# Sequence variants of a nanobody against a Micromonosporaceae flavin reductase

Target, flavin reductase from Micromonosporaceae: MTRPHAPRRPHTPMRPSFRCRSCGAEWPCSPARLALLQLYEQDRPGLMIYLAAQLTRALQDLPTVHPTLLAGRIVYWVPRRPAP

Starting nanobody, numbered sequentially along the chain: DVQLVESGGGLVQPGGSLRLSCAASGFNISDYVMGWFRQAPGKEREFIGAIYVSLNMAYYAISERGRFTISRDNSKNTLYLQMNSLRPEDTAVYYCAAYDIERVQGVRAEEADYWGQGTLVTVSS

Predicted complex (target, then binder):
């Protein structure tokens, strides 16, 4: 049985458009956000560093987009956990 | 040659303030994610925050509720940590870190490409 199953593309950003490689929405799309929260469940600082790197790339790729809009889109969507 | 040098540490009384500096050489901080960590005696290294140098916008991973502020001066290639309302539990060696944006894929916060040697902050009456 050799029927190929098309692999799901990861929900990662295409450069220079910064649209999701899988669904075409502006990255991070909803599935990307969920996947990132799950992947970094025990390393929230690592998530923020990764997103900071992506924001730096997006600033280079999308120079006509207002930087505060990019920061909101790429980084500030991450929920803050309430302190215990 | 890449180097990060922290400075500005010292002895300070509780309630006091201190500004730490991290001078970078060998690279432009605007091309990196820059972060601050600290390590108290006998404890694991703790992430304080990171800055998007181009925007001077920072994310803070600890619940300091505005006591600490990260900033930078691109003309001096220098990162800062302003610490206010200091407490004895803030006593630690403070480190800055740099993350190469082209290599930050699935990396843990502790896996920075470059680290400084640290500067000691002692908060004691």
């Amino acid at each position: 049985m050799t029927r190929p199953h098309a692999p799901r593309r990861p929900h990662t950003p295409m450069r220079p458009s910064f649209r999701c490689r899988s669904c075409g929405a502006e990255w991070p799309c909803s599935p990307a956000r969920l996947a990132l929260l799950q992947l970094y469940e025990q390393d929230r600082p690592g998530l923020m560093i990764y997103l900071a790197a992506q924001l730096t790339r997006a600033l280079q790729d999308l120079p006509t987009v207002h930087p505060t809009l990019l920061a909101g889109r790429i980084v500030y969507w991450v929920p803050r956990r309430p302190a215990p | 040659d890449v180097q990060l040098v922290e400075s500005g540490g010292g002895l300070v009384q509780p309630g006091g303030s201190l500004r730490l500096s991290c001078a970078a050489s060998g690279f432009n901080i605007s091309d990196y994610v820059m972060g601050w960590f600290r390590q108290a005696p006998g404890k694991e290294r703790e992430f304080i925050g990171a800055i998007y140098v181009s925007l001077n916008m920072a994310y803070y991973a600890i619940s300091e509720r505005g006591r600490f502020t990260i900033s930078r001066d691109n003309s001096k290639n220098t990162l800062y940590l302003q610490m206010n309302s200091l407490r004895p539990e803030d006593t630690a060696v403070y480190y800055c870190a740099a993350y190469d944006i082209e290599r930050v894929q699935g990396v843990r916060a502790e896996e920075a490409d470059y680290w400084g040697q640290g500067t000691l902050v002692t908060v004691s009456s």

All structures and changes in binding described here come from computation, not from experiment.

## Round 1: S54P, I101H

In the binder's CDR2, S54 grazes target L59, while I101 in CDR3 rests on target A53 and T56 and makes a backbone hydrogen bond to R57. The double mutant comes out ahead in the prediction and becomes the parent sequence.

P54 has no stable contact, and H101 keeps only the backbone bond. The binder shifts, bringing its V33 and A50 onto target I49. This hydrophobic packing may explain the gain, which cannot be assigned to either mutation alone.

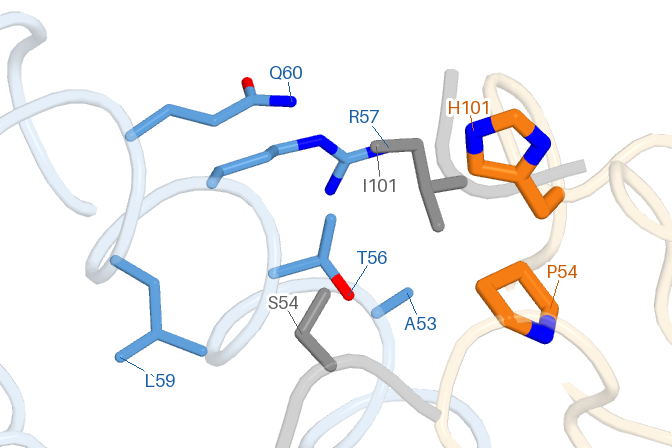
I101H and S54P near target T56, R57 and L59, with old side chains gray, new ones orange and target residues blue. In every panel, a dashed line is a polar contact in that particular model; some don't hold up in repeat predictions, and the text doesn't count them.

## Round 2: Y59F, Q105V

Y59 in CDR2 lies against target P45, M48 and I49, and Q105 in CDR3 hydrogen-bonds through its backbone to target Y40. Together the mutations are predicted to strengthen binding greatly, and both are carried forward.

F59 and V105 retain those contacts, and binder M57 gains packing against target A52, V75 and Y76. Removing a hydroxyl beside a nonpolar patch plausibly lowers the cost of burying the ring, although Y59F is not tested alone.

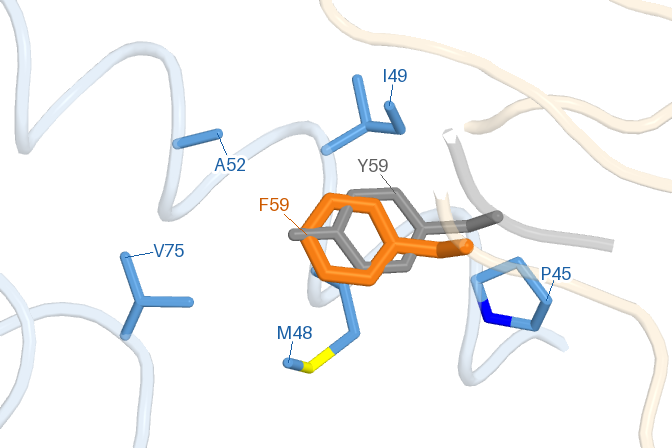
Y59F beside target P45, M48 and I49.

## Round 3: Y52V, H101I, V105Q

Y52 in CDR2 covers target A52, A53 and T56 and hydrogen-bonds to T56. The other mutations restore starting residues: H101 by now lacks a stable contact, and V105 holds the backbone bond to target Y40. The variant scores above the parent sequence and replaces it.

In a shifted pose, V52 touches only target A52. I101 meets target T56 and bonds through its backbone to R57, Q105 adds packing against target Y50, and binder E102 forms a salt bridge with target R15. The smaller valine may let CDR3 settle against the helix, but the reversions could equally contribute.

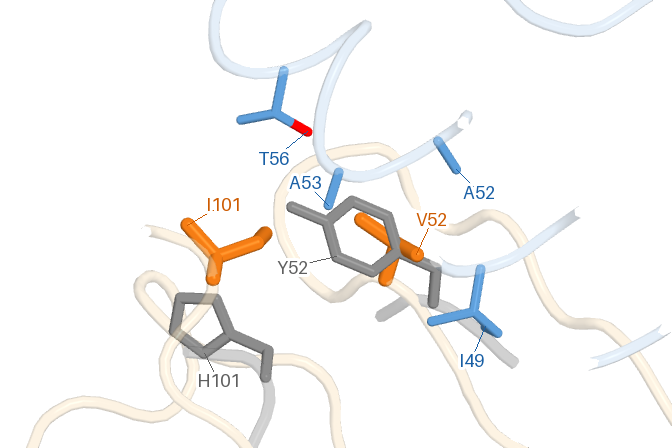
Y52V and H101I with target A52, A53 and T56.

## Round 4: F59W, V104W

Binder F59 sits on target M48, I49 and A52, whereas V104 in CDR3 only brushes target I49, Y50, A53 and R57. With tryptophan at both sites, the design falls far behind in the prediction and is dropped.

No reliable pose emerges. One or both indole rings may be too large to fit against the helix.

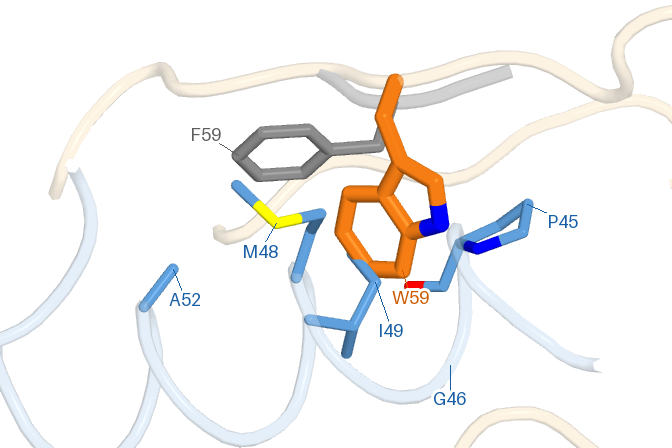
F59W, overlaid on the parent sequence's pose, with target M48, I49 and A52.

## Round 5: I101W, R108T

In CDR3, I101 contacts target T56 and bonds through its backbone to R57, while R108 has no lasting partner. The pair is predicted to impair binding severely, so the parent sequence stays.

The complex is too uncertain for contacts to be assigned. Because only I101 has a steady place at the interface, crowding by W101 is the likelier cause.

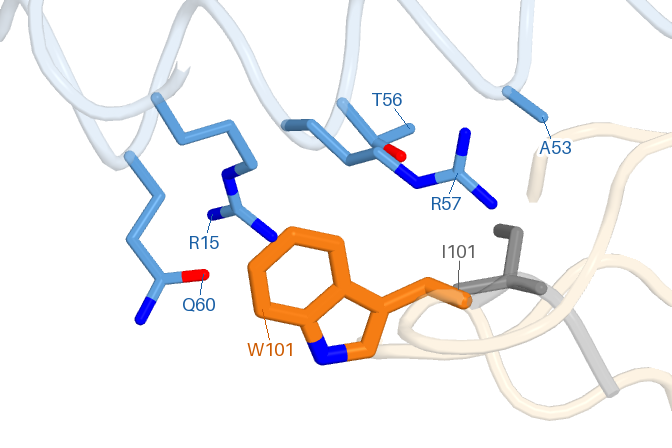
I101W near target A53, T56, R57 and Q60.

## Round 6: Q105T, V107I

Binder Q105 engages target Y40 and Y50, and nearby V107 leans on target I49. The variant scores about level with the parent sequence, which is retained.

T105 and I107 reproduce these contacts. A backbone bond need not depend on a particular side chain, and isoleucine's extra carbon appears to add little.

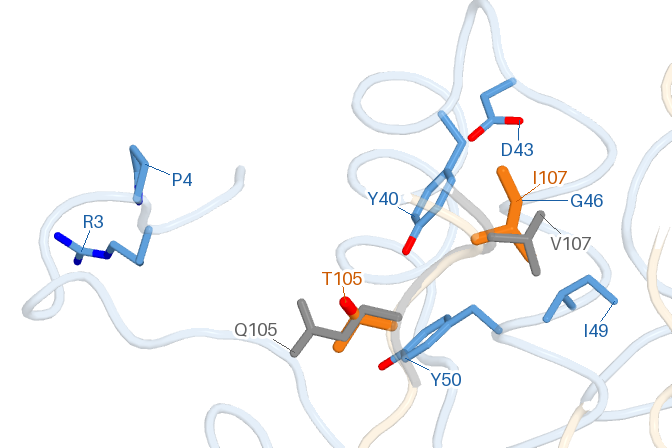
Q105T and V107I with target Y40, I49 and Y50.

## Round 7: V33K, E111N

V33 in CDR1 touches target I49; E111 in CDR3 makes no persistent contact. By the score this variant is far inferior, and it is set aside.

It cannot be placed on the target with confidence. A long, charged lysine probably suits the hydrophobic cluster around target I49 poorly, though an effect of E111N is not excluded.

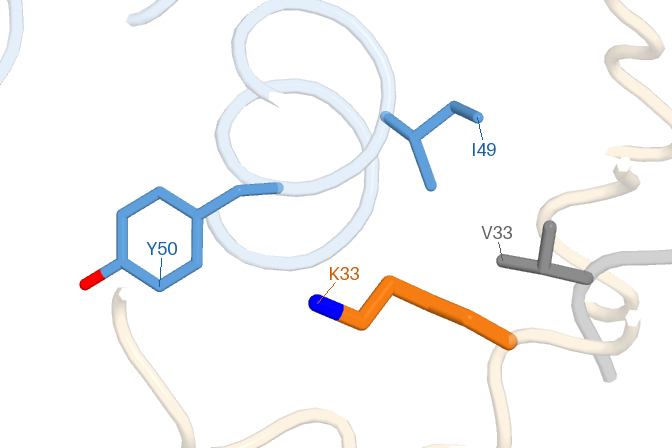
V33K beside target I49 and Y50.

## Round 8: I101Y, E102Y, Q105V

Binder I101 rests on target T56, E102 pairs with target R15, and both make backbone bonds to target R57. Q105 contacts target Y40 and Y50. The triple mutant scores far below the parent sequence and is discarded.

There is no dependable pose to inspect. V105 is tolerated in round 2, so suspicion falls on the tyrosines, which add bulk beside the helix and remove a negative charge.

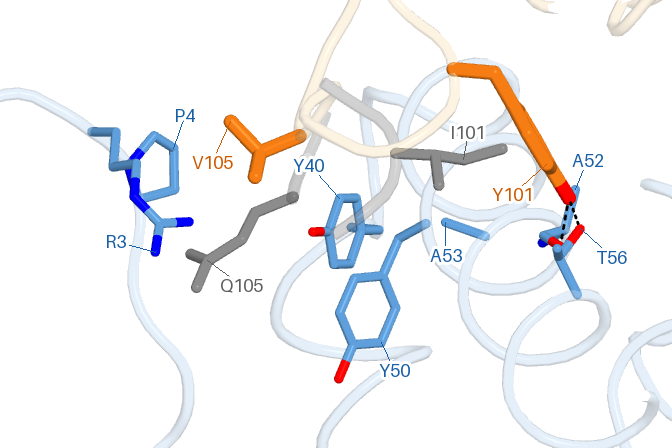
I101Y and Q105V with target Y40, Y50, A53 and T56.

## Round 9: F59H, Q105M, R108W

Binder F59 covers target M48, I49 and A52, Q105 meets target Y40 and Y50, and R108 has no stable contact. These mutations are predicted to weaken binding, and none is kept.

H59 touches target P45, M48 and I49, and M105 keeps the Y40 bond but loses Y50. W108 reaches target R3 and Y40 and hydrogen-bonds to D43, while binder M57 leaves target Y76. The new tryptophan contacts apparently fail to offset the lost packing or the more polar ring at position 59.

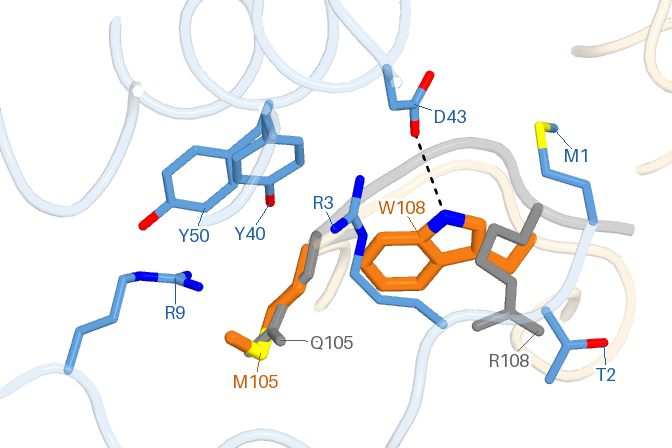
Q105M and R108W with target R3, Y40, D43 and Y50.

## Round 10: Q105P, E111L

Binder Q105 supplies a backbone bond to target Y40 and packing against Y50, whereas E111 has no steady partner. The variant comes out far behind in the prediction, leaving the parent sequence in place.

P105 keeps the Y50 contact, but the pose shifts, the Y40 bond passes to binder G106, and binder V107 leaves target I49. Proline restricts the backbone and may strain CDR3; losing E111 could also alter the loop.

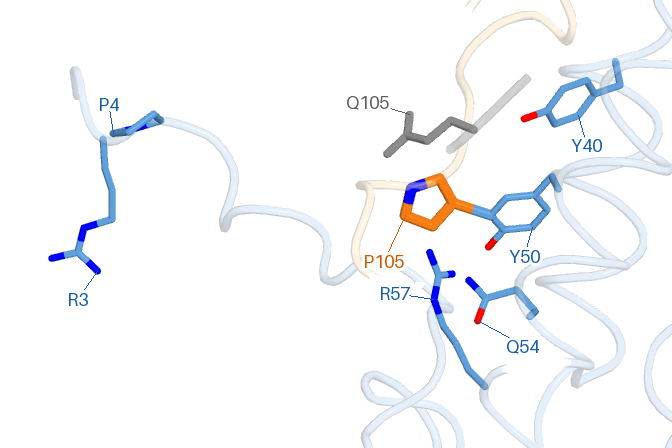
Q105P near target Y40, Y50 and Q54.

## Round 11: F59K, E102Q, E110N

Binder F59 lies on target M48, I49 and A52, and E102 bonds to target R15 and R57. E110 in CDR3 has no regular contact. Predicted binding is essentially unchanged, and the parent sequence stands.

K59 packs against target P45, M48 and I49, presumably through its aliphatic stem, and Q102 hydrogen-bonds to target R15 and Q60. Binder V52 and M57 pick up target I49 and A52, respectively. Neither the aromatic ring nor the salt bridge seems indispensable in this combination.

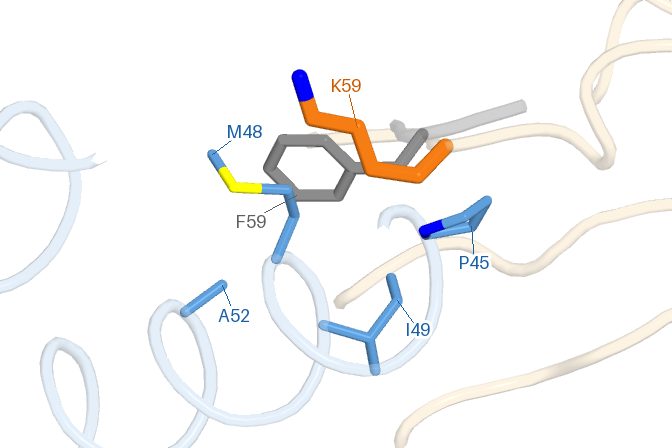
F59K with target P45, M48, I49 and A52.

## Round 12: V52T, L55D

Both CDR2 residues touch target A52, and binder L55 also meets the target's own L55. A large weakening of binding is predicted, and the pair is rejected.

T52 hydrogen-bonds to target T56 and the backbone of A52, while D55 only skims target P67. The binder moves, taking its V33 and A50 off target I49. The added hydrogen bonds probably cannot repay the cost of putting a carboxylate on a nonpolar surface.

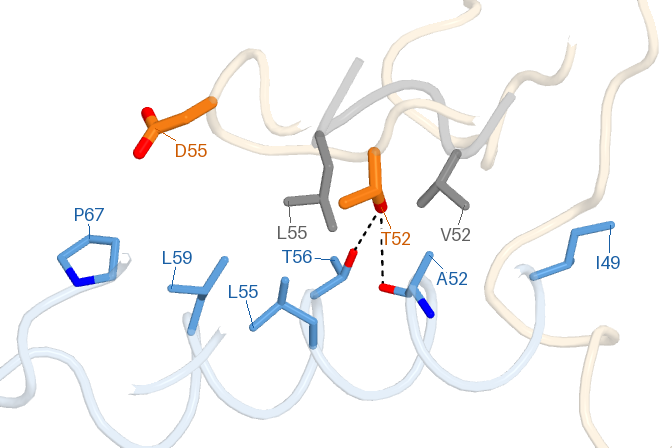
V52T and L55D with target A52, L55, T56 and P67.

## Round 13: Q105P, E111F

Proline again replaces binder Q105, which contacts target Y40 and Y50, this time with phenylalanine at the noncontacting position 111. The result is far inferior by the score and is not adopted.

P105 retains a backbone bond to target Y40 but loses the Y50 packing. So small a change in contacts does not explain the size of the drop. Both proline variants also make position 111 hydrophobic, so the two effects remain entangled.

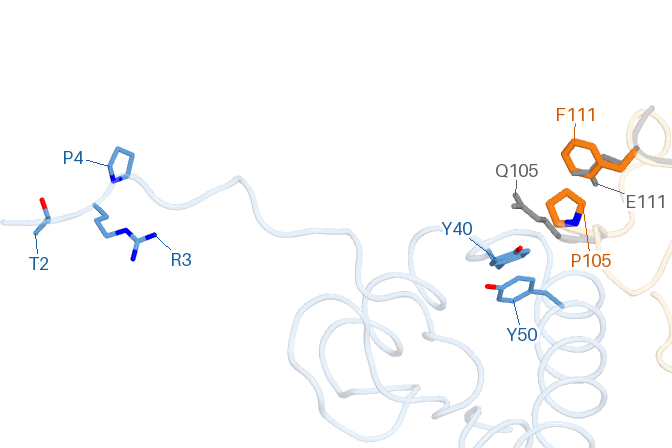
Q105P and E111F with target P4, Y40 and Y50.

## Round 14: P54I, M57L, E111D

In CDR2, P54 now rests on target T56 and M57 on target Y76; binder E111 lacks a stable contact. The variant scores below the parent sequence and goes no further.

I54 and L57 make only glancing contacts, and D111 makes no steady one. The pose shifts, separating binder A50 from target I49 and binder L55 from target A52. Despite new contacts elsewhere, a looser CDR2 fit is a plausible cause.

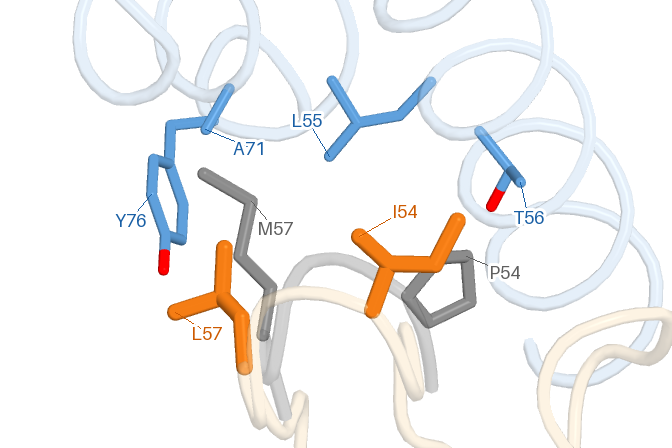
M57L and P54I near target T56, A71 and Y76, with the old binder overlaid on the new pose.

## Round 15: V107I, E110D

Binder V107 contacts target I49, and E110 has no lasting partner. The variant comes out neither ahead nor behind in the prediction, so the parent sequence continues.

I107 stays on target I49, and D110 remains unengaged. As in round 6, position 107 appears to accept either branched hydrophobic residue.

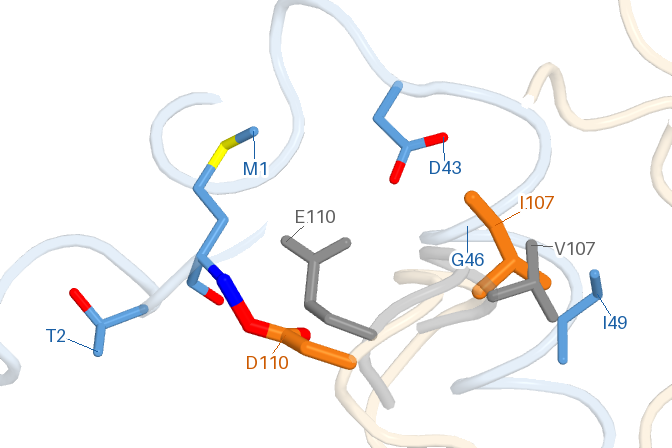
V107I and E110D with target D43, G46 and I49.

## Round 16: M57I, F59I

Binder M57 lies against target Y76, and F59 against target M48, I49 and A52. Isoleucine at both positions is predicted to impair binding and is not carried forward.

In a rearranged pose, I57 meets target L59 and P67, while I59 meets target M48, A52, V75 and Y76. Binder A50 loses target I49, and binder L55 loses both its partners. Branching close to the backbone may disturb the CDR2 fit even though hydrophobicity is preserved.

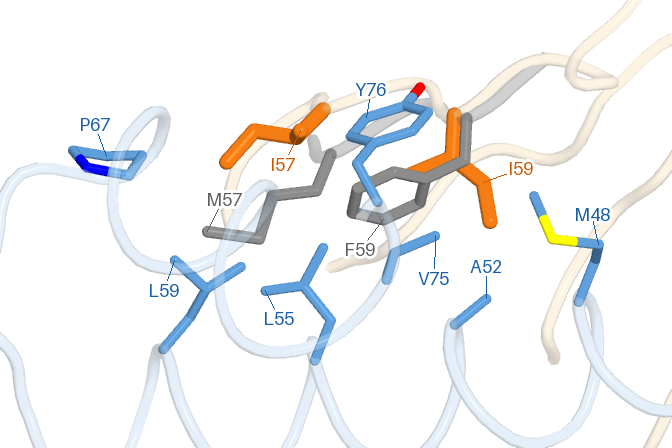
F59I and M57I near target M48, L59, P67 and Y76, with the old binder superposed on the new pose.

## Round 17: S30R, Q105G

S30 in CDR1 has no steady contact, while binder Q105 engages target Y40 and Y50. This pair comes out behind in the prediction and is dropped.

R30 finds no partner. G105 preserves the backbone bond but has no side chain to lay against target Y50. That loss, perhaps with greater loop flexibility, is the likely reason.

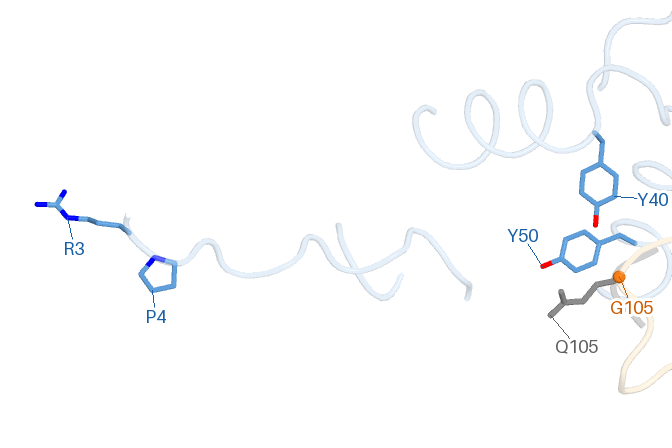
Q105G beside target Y40 and Y50.

## Round 18: V33Y, M57L, V104R

Binder V33 contacts target I49, M57 contacts target Y76, and V104 lightly touches the helix around target Y50 and A53. The variant scores far below the parent sequence, which remains in use.

No trustworthy pose is obtained. Both valines give way to much larger residues, so crowding is a reasonable inference, consistent with rounds 4 and 7.

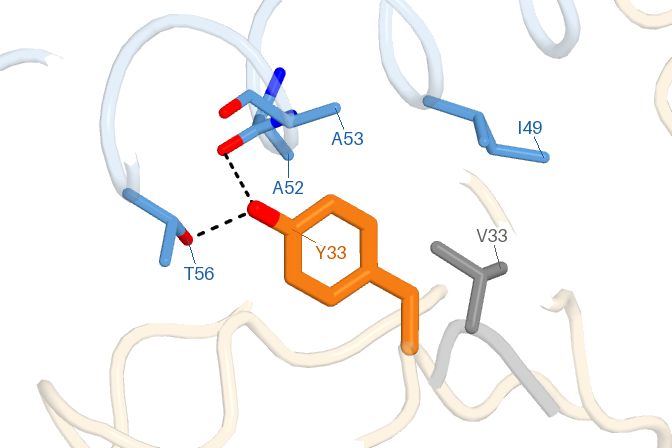
V33Y with target I49, A52, A53 and T56.

## Round 19: F59H, R103L

Binder F59 sits on target M48, I49 and A52, and R103 in CDR3 grazes target R57. The mutations are predicted to weaken binding and are not kept.

As in round 9, H59 exchanges target A52 for P45, while L103 still only grazes R57. Histidine may offer this patch less nonpolar surface than phenylalanine or a lysine stem, although F59H is never tested alone.

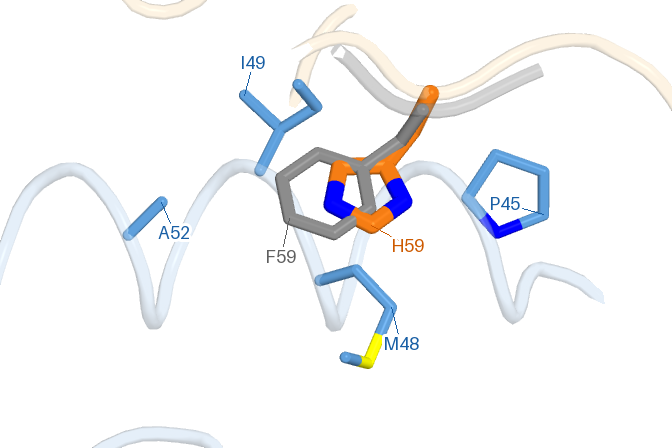
F59H with target P45, M48, I49 and A52.

## Final design and target preferences

The best design is the one from round 3. It differs from the start by Y52V, S54P and Y59F and comes out far ahead of it in the prediction, with moderate confidence in the modelled interface.

Final sequence: DVQLVESGGGLVQPGGSLRLSCAASGFNISDYVMGWFRQAPGKEREFIGAIVVPLNMAFYAISERGRFTISRDNSKNTLYLQMNSLRPEDTAVYYCAAYDIERVQGVRAEEADYWGQGTLVTVSS

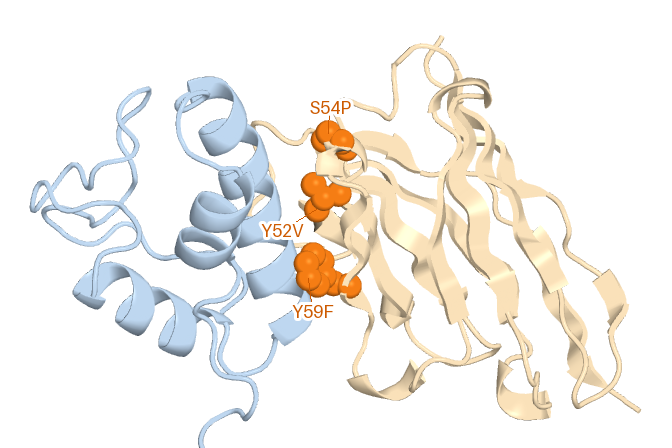
The final complex, with the target pale blue, the binder pale orange and the side chains at Y52V, S54P and Y59F as orange spheres.

The predictions favor a compact, mostly nonpolar surface against the target helix running from P45 to Q60. Binder V33, A50, F59 and V107 surround target I49, while binder V52 and L55 cover target A52, P54 meets target T56, and M57 reaches target Y76. The preferred side chains are small and hydrophobic at binder positions 33 and 52, leucine at 55, methionine at 57, and valine or isoleucine at 107. Phenylalanine suits 59, where lysine is tolerated in one combination.

In CDR3, the predictions favor I101 against target T56, glutamate or glutamine at 102 facing target R15, and glutamine or threonine at 105 against target Y50, with backbone bonds to target R57 and Y40.

They disfavor large residues at binder positions 33 and 104, tryptophan or tyrosine at 101, aspartate at 55, histidine at 59, branched replacements for M57, and proline or glycine at 105. Each of these preferences is inferred from mutations made in combination.